Nanobody design against S-phase kinase-associated protein 1

Target, S-phase kinase-associated protein 1 (Skp1): MPNIKLQSSDGEIFEVDVEIAKQSVTIKTMLEDLGMDEEGDEEPIPLPNVNAAILKKVIQWCTHHKDDPPPPEDDENKEKRTDDIPVWDQEFLKVDQGTLFELILAANYLDIKGLLDVTCKTVANMIKGKTPEEIRKTFNIKNDFTEEEEAQVRRENMWCEEK

Starting nanobody: QLQLVESGGGLVQPGGSLRLSCEASGFTSSNNMNYWYRQAPGKQRELVAFIGIGGNTVYADSVKGRFTISRDNAKNTVYLQMNSLRPEDTAIYYCVTLVIGLYGIREYWGKGTPVTVSS

Backbone model:
Amino acid sequence: MPNIKLQSSDGEIFEVDVEIAKQSVTIKTMLEDLGMDEEGDEEPIPLPNVNAAILKKVIQWCTHHKDDPPPPEDDENKEKRTDDIPVWDQEFLKVDQGTLFELILAANYLDIKGLLDVTCKTVANMIKGKTPEEIRKTFNIKNDFTEEEEAQVRRENMWCEEK
Amino acid sequence: QLQLVESGGGLVQPGGSLRLSCEASGFTSSNNMNYWYRQAPGKQRELVAFIGIGGNTVYADSVKGRFTISRDNAKNTVYLQMNSLRPEDTAIYYCVTLVIGLYGIREYWGKGTPVTVSS
Repeated sequence: MPNIKLQSSDGEIFEVDVEIAKQSVTIKTMLEDLGMDEEGDEEPIPLPNVNAAILKKVIQWCTHHKDDPPPPEDDENKEKRTDDIPVWDQEFLKVDQGTLFELILAANYLDIKGLLDVTCKTVANMIKGKTPEEIRKTFNIKNDFTEEEEAQVRRENMWCEEK
Repeated sequence: QLQLVESGGGLVQPGGSLRLSCEASGFTSSNNMNYWYRQAPGKQRELVAFIGIGGNTVYADSVKGRFTISRDNAKNTVYLQMNSLRPEDTAIYYCVTLVIGLYGIREYWGKGTPVTVSS
């Protein structure tokens, strides 16, 4: 199978089997619009929103899933379960929270529905059973509320519990 | 500064329906993940429903098949359609938004909207 070159936002070049890369609807559409053939890939396809570390992980995921059937395109009735994540994907997503969120952004930009699905299930699973403070620690979230505003919210909730 | 305002709560009989809305005002982004939490009196908050950036949804087992989370990005609004309501659904429902930005992840909470399911 022919290879294409993908260029990360920080300039690194990745040679990827074209069929593996086409799991990205964004890349597939770019290739079709440019009319690129199998051996006409000397010019790298720039991916300005995806750094090299993240692109490497995206390629790894796509390589593992190259023979998967395509996901359903639109299903408002589908039930999502966080325990449906394949074991390989669970290990693949044992990353720090910054990497996880960059993968979500990359999967959305590249339109890789399978990767987006498993990353979003992972986030939902990390949220389940946690207090807001635990969630903030898990994701290293910057809180836009000042400490005074947060204290006010706590006071209002304590009012409901305290007599 | 971003604010979330929930609405649509109230008193409803068992088996009834409510639609909660969560409207964002101020700065907004398409890189949002949204969820609803609820807290019954004397209990810890629990996740009810989650919607990711790509629109994928996840539900607590206790509400699957009865509740539907949805999002209208053009209106900066997240919805929770609650059908077949039970007394156990009585709680304050909070809308939460996680925004992935250039400088990290930000969390925004609404003030909550009370839902009471009682005959």

The site was a largely helical, hydrophobic surface of Skp1. The nanobody's CDR3 loop covered target Phe101, Phe139 and Ile141, with salt bridges to Arg136 and Asp144. CDR1 reached target Leu105, CDR2 lay across Ile104, Val123, Ala124 and Ile127, and the framework met Pro132.

Numbering is sequential along each chain, not by an antibody scheme. All structures and binding effects were computed and would need confirming by experiment.

1. Changing binder phenylalanine 50 and isoleucine 105 both to tryptophan gave a much poorer predicted binder than the starting design. Phe50 had rested on target Val123, Ala124 and Ile127, and Ile105 on target Phe101 and Ile141. The mutant could not be placed reliably, so crowding by the larger rings was only a possible explanation.

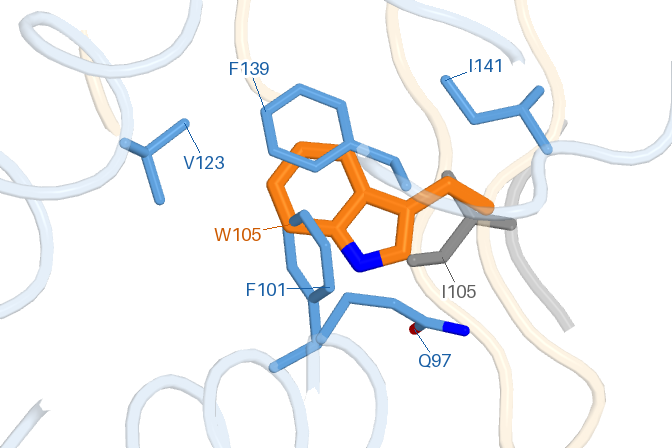
Isoleucine 105 (gray) to tryptophan (orange), overlaid on the earlier pose near target Phe101, Phe139 and Ile141 (blue). Only one of the repeated predictions is pictured each time, with dashes for its possible hydrogen bonds; the text counts only contacts that most of the models share.

2. Serine 30 to glycine with isoleucine 105 to leucine left predicted binding about the same. Position 30 made no lasting contact in either form. Leu105 kept target Phe101 and Ile141 and added Phe139, but binder Leu98 lost Phe139, suggesting that packing had merely been redistributed.

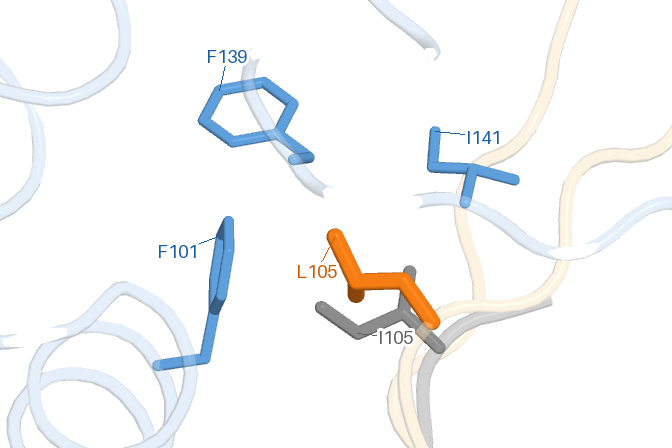
Isoleucine 105 to leucine beside target Phe101, Phe139 and Ile141.

3. The mutant combining isoleucine 53 to valine and glutamate 107 to histidine was a poorer predicted binder. In a shifted pose, Val53 added target Leu116 and Cys120 to its contacts with Ile104 and Asn108. His107 kept target Ile141 but lacked glutamate's salt bridge to Arg136. Losing that charge pair may have outweighed the new packing, though neither change was tried alone.

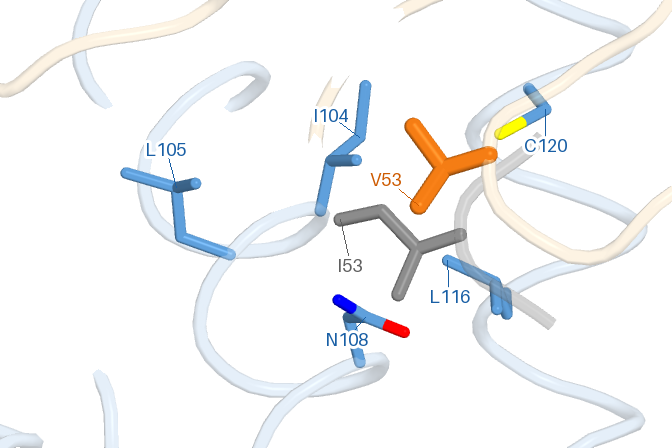
Isoleucine 53 to valine among target Ile104, Asn108, Leu116 and Cys120.

4. Isoleucine 105 to valine produced a comparable predicted binder. Though one carbon smaller, valine still reached target Phe101 and Ile141, so that carbon appeared dispensable.

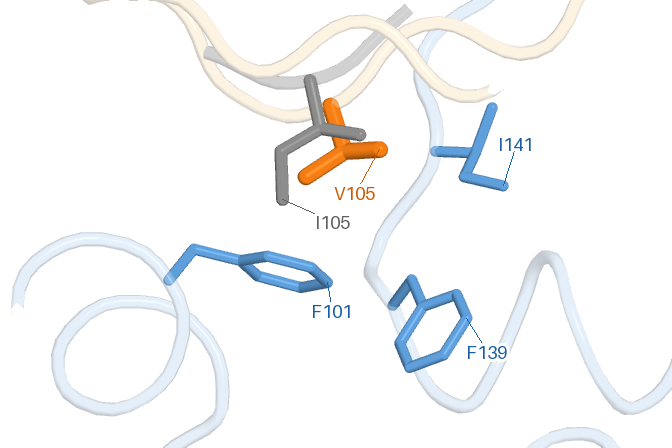
Isoleucine 105 to valine near target Phe101, Phe139 and Ile141.

5. Valine 58 to tyrosine together with arginine 106 to glutamate made a far poorer predicted binder. Val58 had sat against target Thr82 and Ala124, while Arg106 paired with target Asp144. No dependable pose emerged. The ring may have been too bulky, or the reversed charge repelled by this acidic region, but the two effects could not be separated.

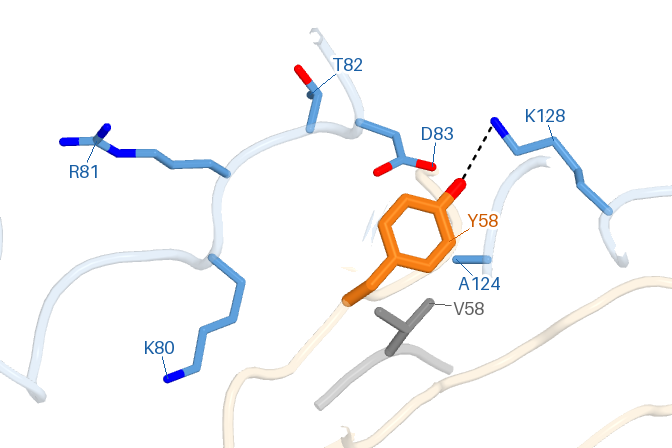
Valine 58 to tyrosine near target Thr82, Ala124 and Lys128.

6. With phenylalanine 50 to tryptophan alone, the nanobody was a poorer predicted binder. Trp50 kept target Val123 and Ile127 but lost Ala124. The pose shifted, parting binder Tyr35 from target Ile127 and binder Ile53 from target Ile104, as though the larger ring had displaced its neighbours. The setback was smaller than in mutant 1, suggesting that Trp105 had added harm there.

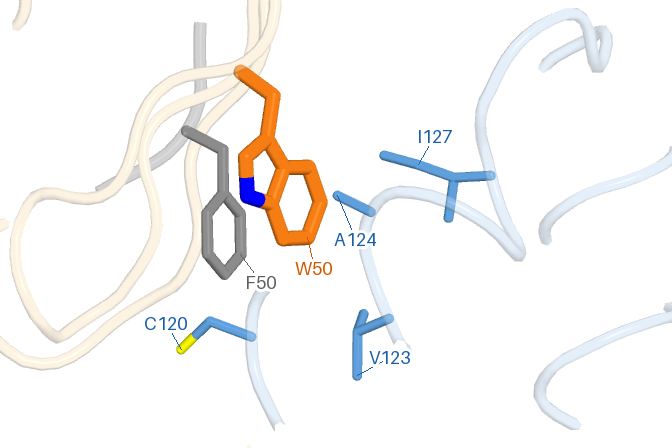
Phenylalanine 50 to tryptophan beside target Val123, Ala124 and Ile127.

7. Asparagine 31 to alanine plus leucine 98 to tryptophan yielded neither a better nor a poorer predicted binder. Ala31 only grazed target Leu105, where asparagine had packed, while Trp98 extended from target Phe139 to Ile135 and Ile141. The pose moved, and binder Arg45, Leu47 and Phe50 each lost packing, plausibly cancelling the gains.

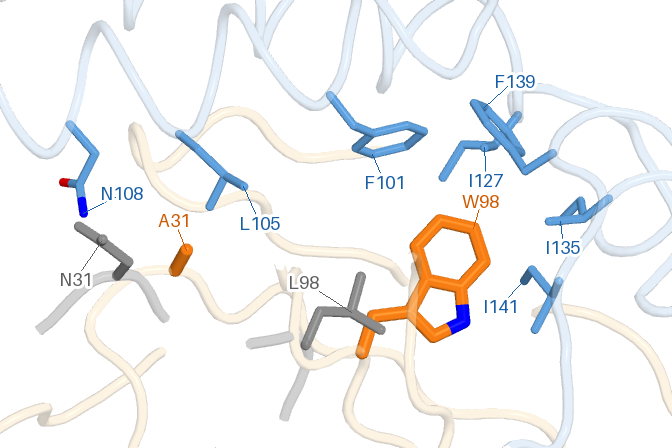
Leucine 98 to tryptophan and asparagine 31 to alanine, with target Leu105, Ile135, Phe139 and Ile141.

8. Changing tyrosine 108 to lysine made little difference to predicted binding. The tyrosine had no persistent partner, and the lysine merely brushed target Asp144 and Phe145. Despite the opposite charge nearby, it formed no salt bridge.

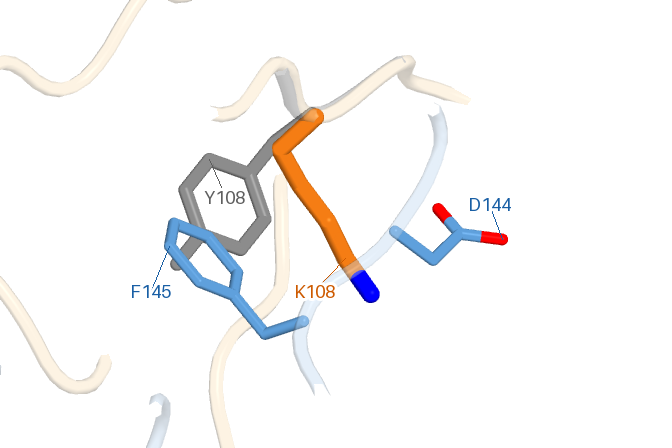
Tyrosine 108 to lysine near target Asp144 and Phe145.

9. Glycine 54 to glutamate resulted in a much poorer predicted binder. The glycine had lightly touched target Asn108 and Leu116, and the mutant had no trustworthy pose. A long acidic side chain may have lacked room or been repelled by target Asp117, or the loop may have needed glycine's flexibility.

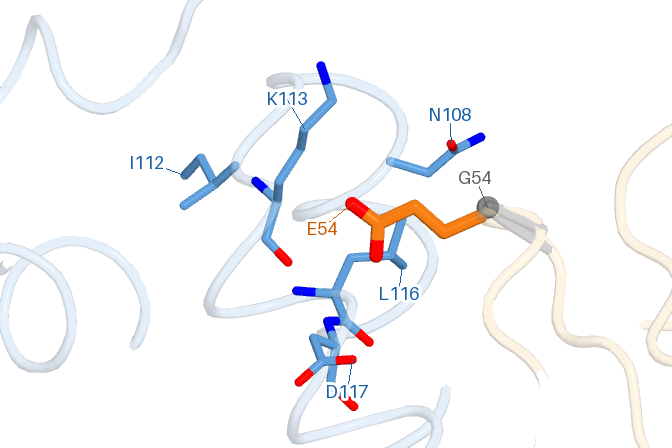
Glycine 54 to glutamate, overlaid on the earlier pose near target Asn108, Leu116 and Asp117.

10. Phenylalanine 50 to glutamate with threonine 57 to glutamine gave a roughly equivalent predicted binder. Glu50 left the hydrophobic patch to hydrogen-bond with the backbone of target Gly129, and position 57 lost its faint contact with target Lys80. Because the nanobody adopted a different pose, the tie did not show that the original patch could accept a charge.

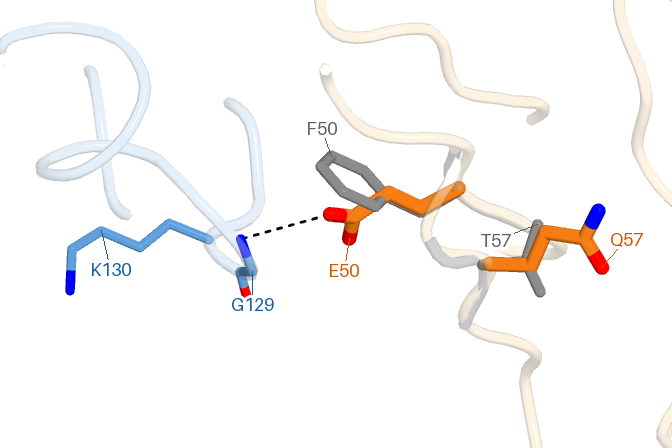
Phenylalanine 50 to glutamate and threonine 57 to glutamine, with target Gly129 and Lys130.

11. Isoleucine 105 to leucine, now alone, was on a par with the starting design as a predicted binder. Leu105 again added target Phe139, but binder Tyr35, Phe50 and Glu107 each lost a contact. As with valine, exchanging one aliphatic side chain for a similar one seemed to matter little.

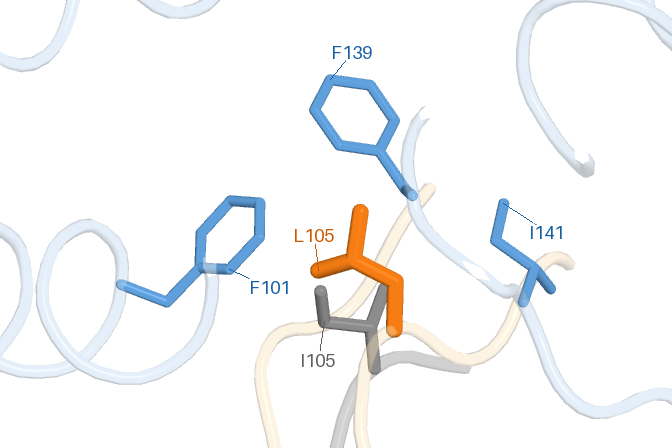
Isoleucine 105 to leucine, with target Phe101, Phe139 and Ile141.

12. Asparagine 56 to valine and isoleucine 100 to leucine together made a better predicted binder, which became the best design so far. Asn56 had only skimmed the surface, whereas Val56 settled against target Cys120 and Lys121. Leu100 kept target Phe101 and Leu105 and added Ile104. The pose shifted, and binder Arg45 gained a salt bridge to target Glu133. Closer nonpolar packing probably helped, though neither change could be credited alone.

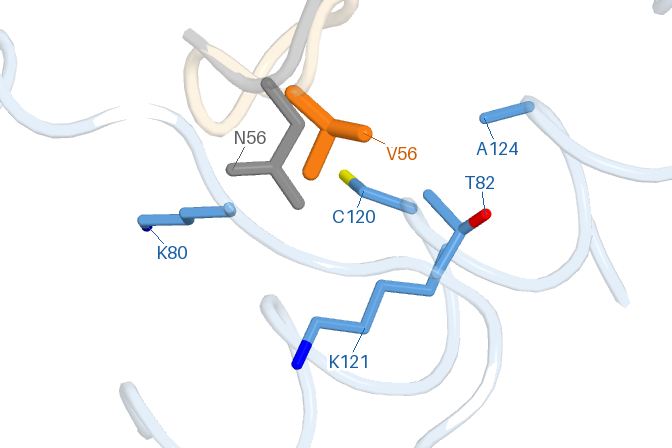
Asparagine 56 to valine beside target Lys80, Cys120 and Lys121.

13. Valine 58 to aspartate, made on mutant 12, gave a poorer predicted binder and was not kept. Val58 had been nestled against target Ala124, Ile127 and Lys128. Aspartate traded this for a salt bridge to Lys128, while binder Arg45 lost its bridge to target Glu133. The new charge pair apparently did not repay those losses.

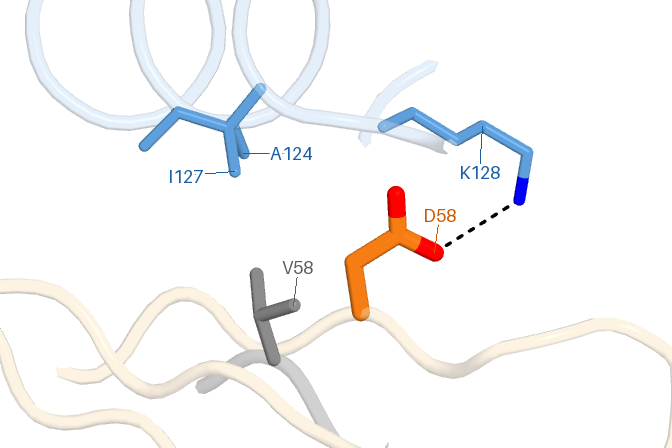
Valine 58 to aspartate near target Ala124, Ile127 and Lys128.

14. Adding glycine 52 to serine and tyrosine 103 to isoleucine to mutant 12 produced a better predicted binder, and both changes were carried forward. Neither old residue had held a steady contact. Ser52 now met target Cys120, and Ile103 lay against target Glu149 and Gln152, whose side chains offer nonpolar stems beneath their polar tips. Either new contact, or both, could have explained the gain.

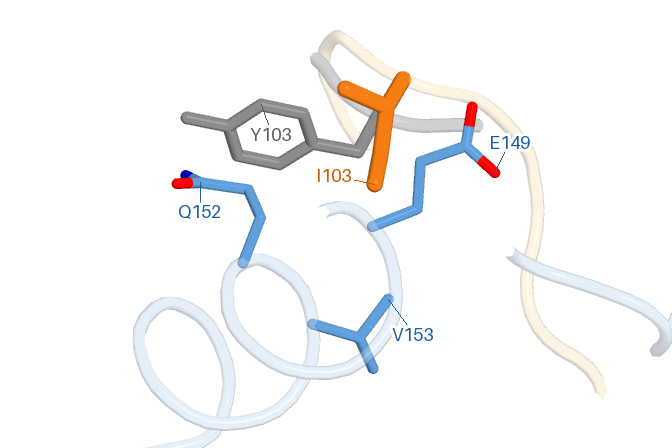
Tyrosine 103 to isoleucine beside target Glu149, Gln152 and Val153.

15. Isoleucine 105 to proline gave a better predicted binder than the best design so far, mutant 14, and was kept. Pro105 touched the same target residues, Phe101 and Ile141, so its own contacts did not explain the result. Proline restricts the backbone and may have steadied CDR3, where Glu107 gained packing against target Ile141 and Tyr108 a hydrogen bond to target Glu150.

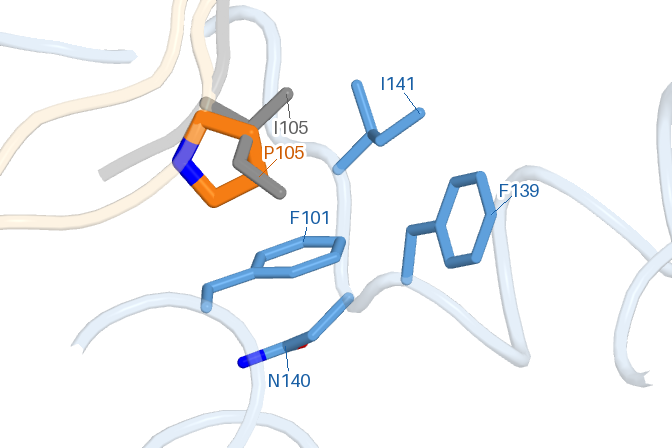
Isoleucine 105 to proline near target Phe101, Phe139 and Ile141.

Mutant 15 was the best overall, a much better predicted binder than the start, with a confidently modelled interface. It carried Ser52, Val56, Leu100, Ile103 and Pro105.

Final nanobody: QLQLVESGGGLVQPGGSLRLSCEASGFTSSNNMNYWYRQAPGKQRELVAFISIGGVTVYADSVKGRFTISRDNAKNTVYLQMNSLRPEDTAIYYCVTLVLGLIGPREYWGKGTPVTVSS

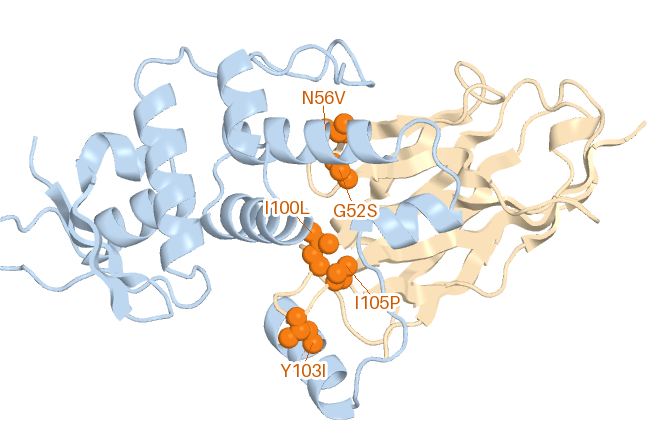
The final complex, with Skp1 pale blue, the nanobody pale orange and the changed side chains as orange spheres.

The predictions favored moderately sized hydrophobic side chains across the centre of the site. In CDR3, Leu98, Leu100 and Pro105 covered target Phe101, Ile104, Leu105, Phe139 and Ile141. In CDR2, Phe50, Val56, Val58 and the small Ser52 followed the target from Cys120 to Lys128, while Ile53 met target Ile104 and Leu116. Around this core, the preferred model placed binder Ile103 on the helix bearing target Gln152, hydrogen-bonded binder Asn31 to target Asn108 and Asn157, and paired binder Glu107 and Arg106 with target Arg136 and Glu150, respectively.

The predictions disfavored tryptophan at binder position 50, glutamate at 54 and aspartate at 58. Trp105, Tyr58, Glu106, Val53 and His107 appeared only in poorer double mutants, so the case against each was less certain.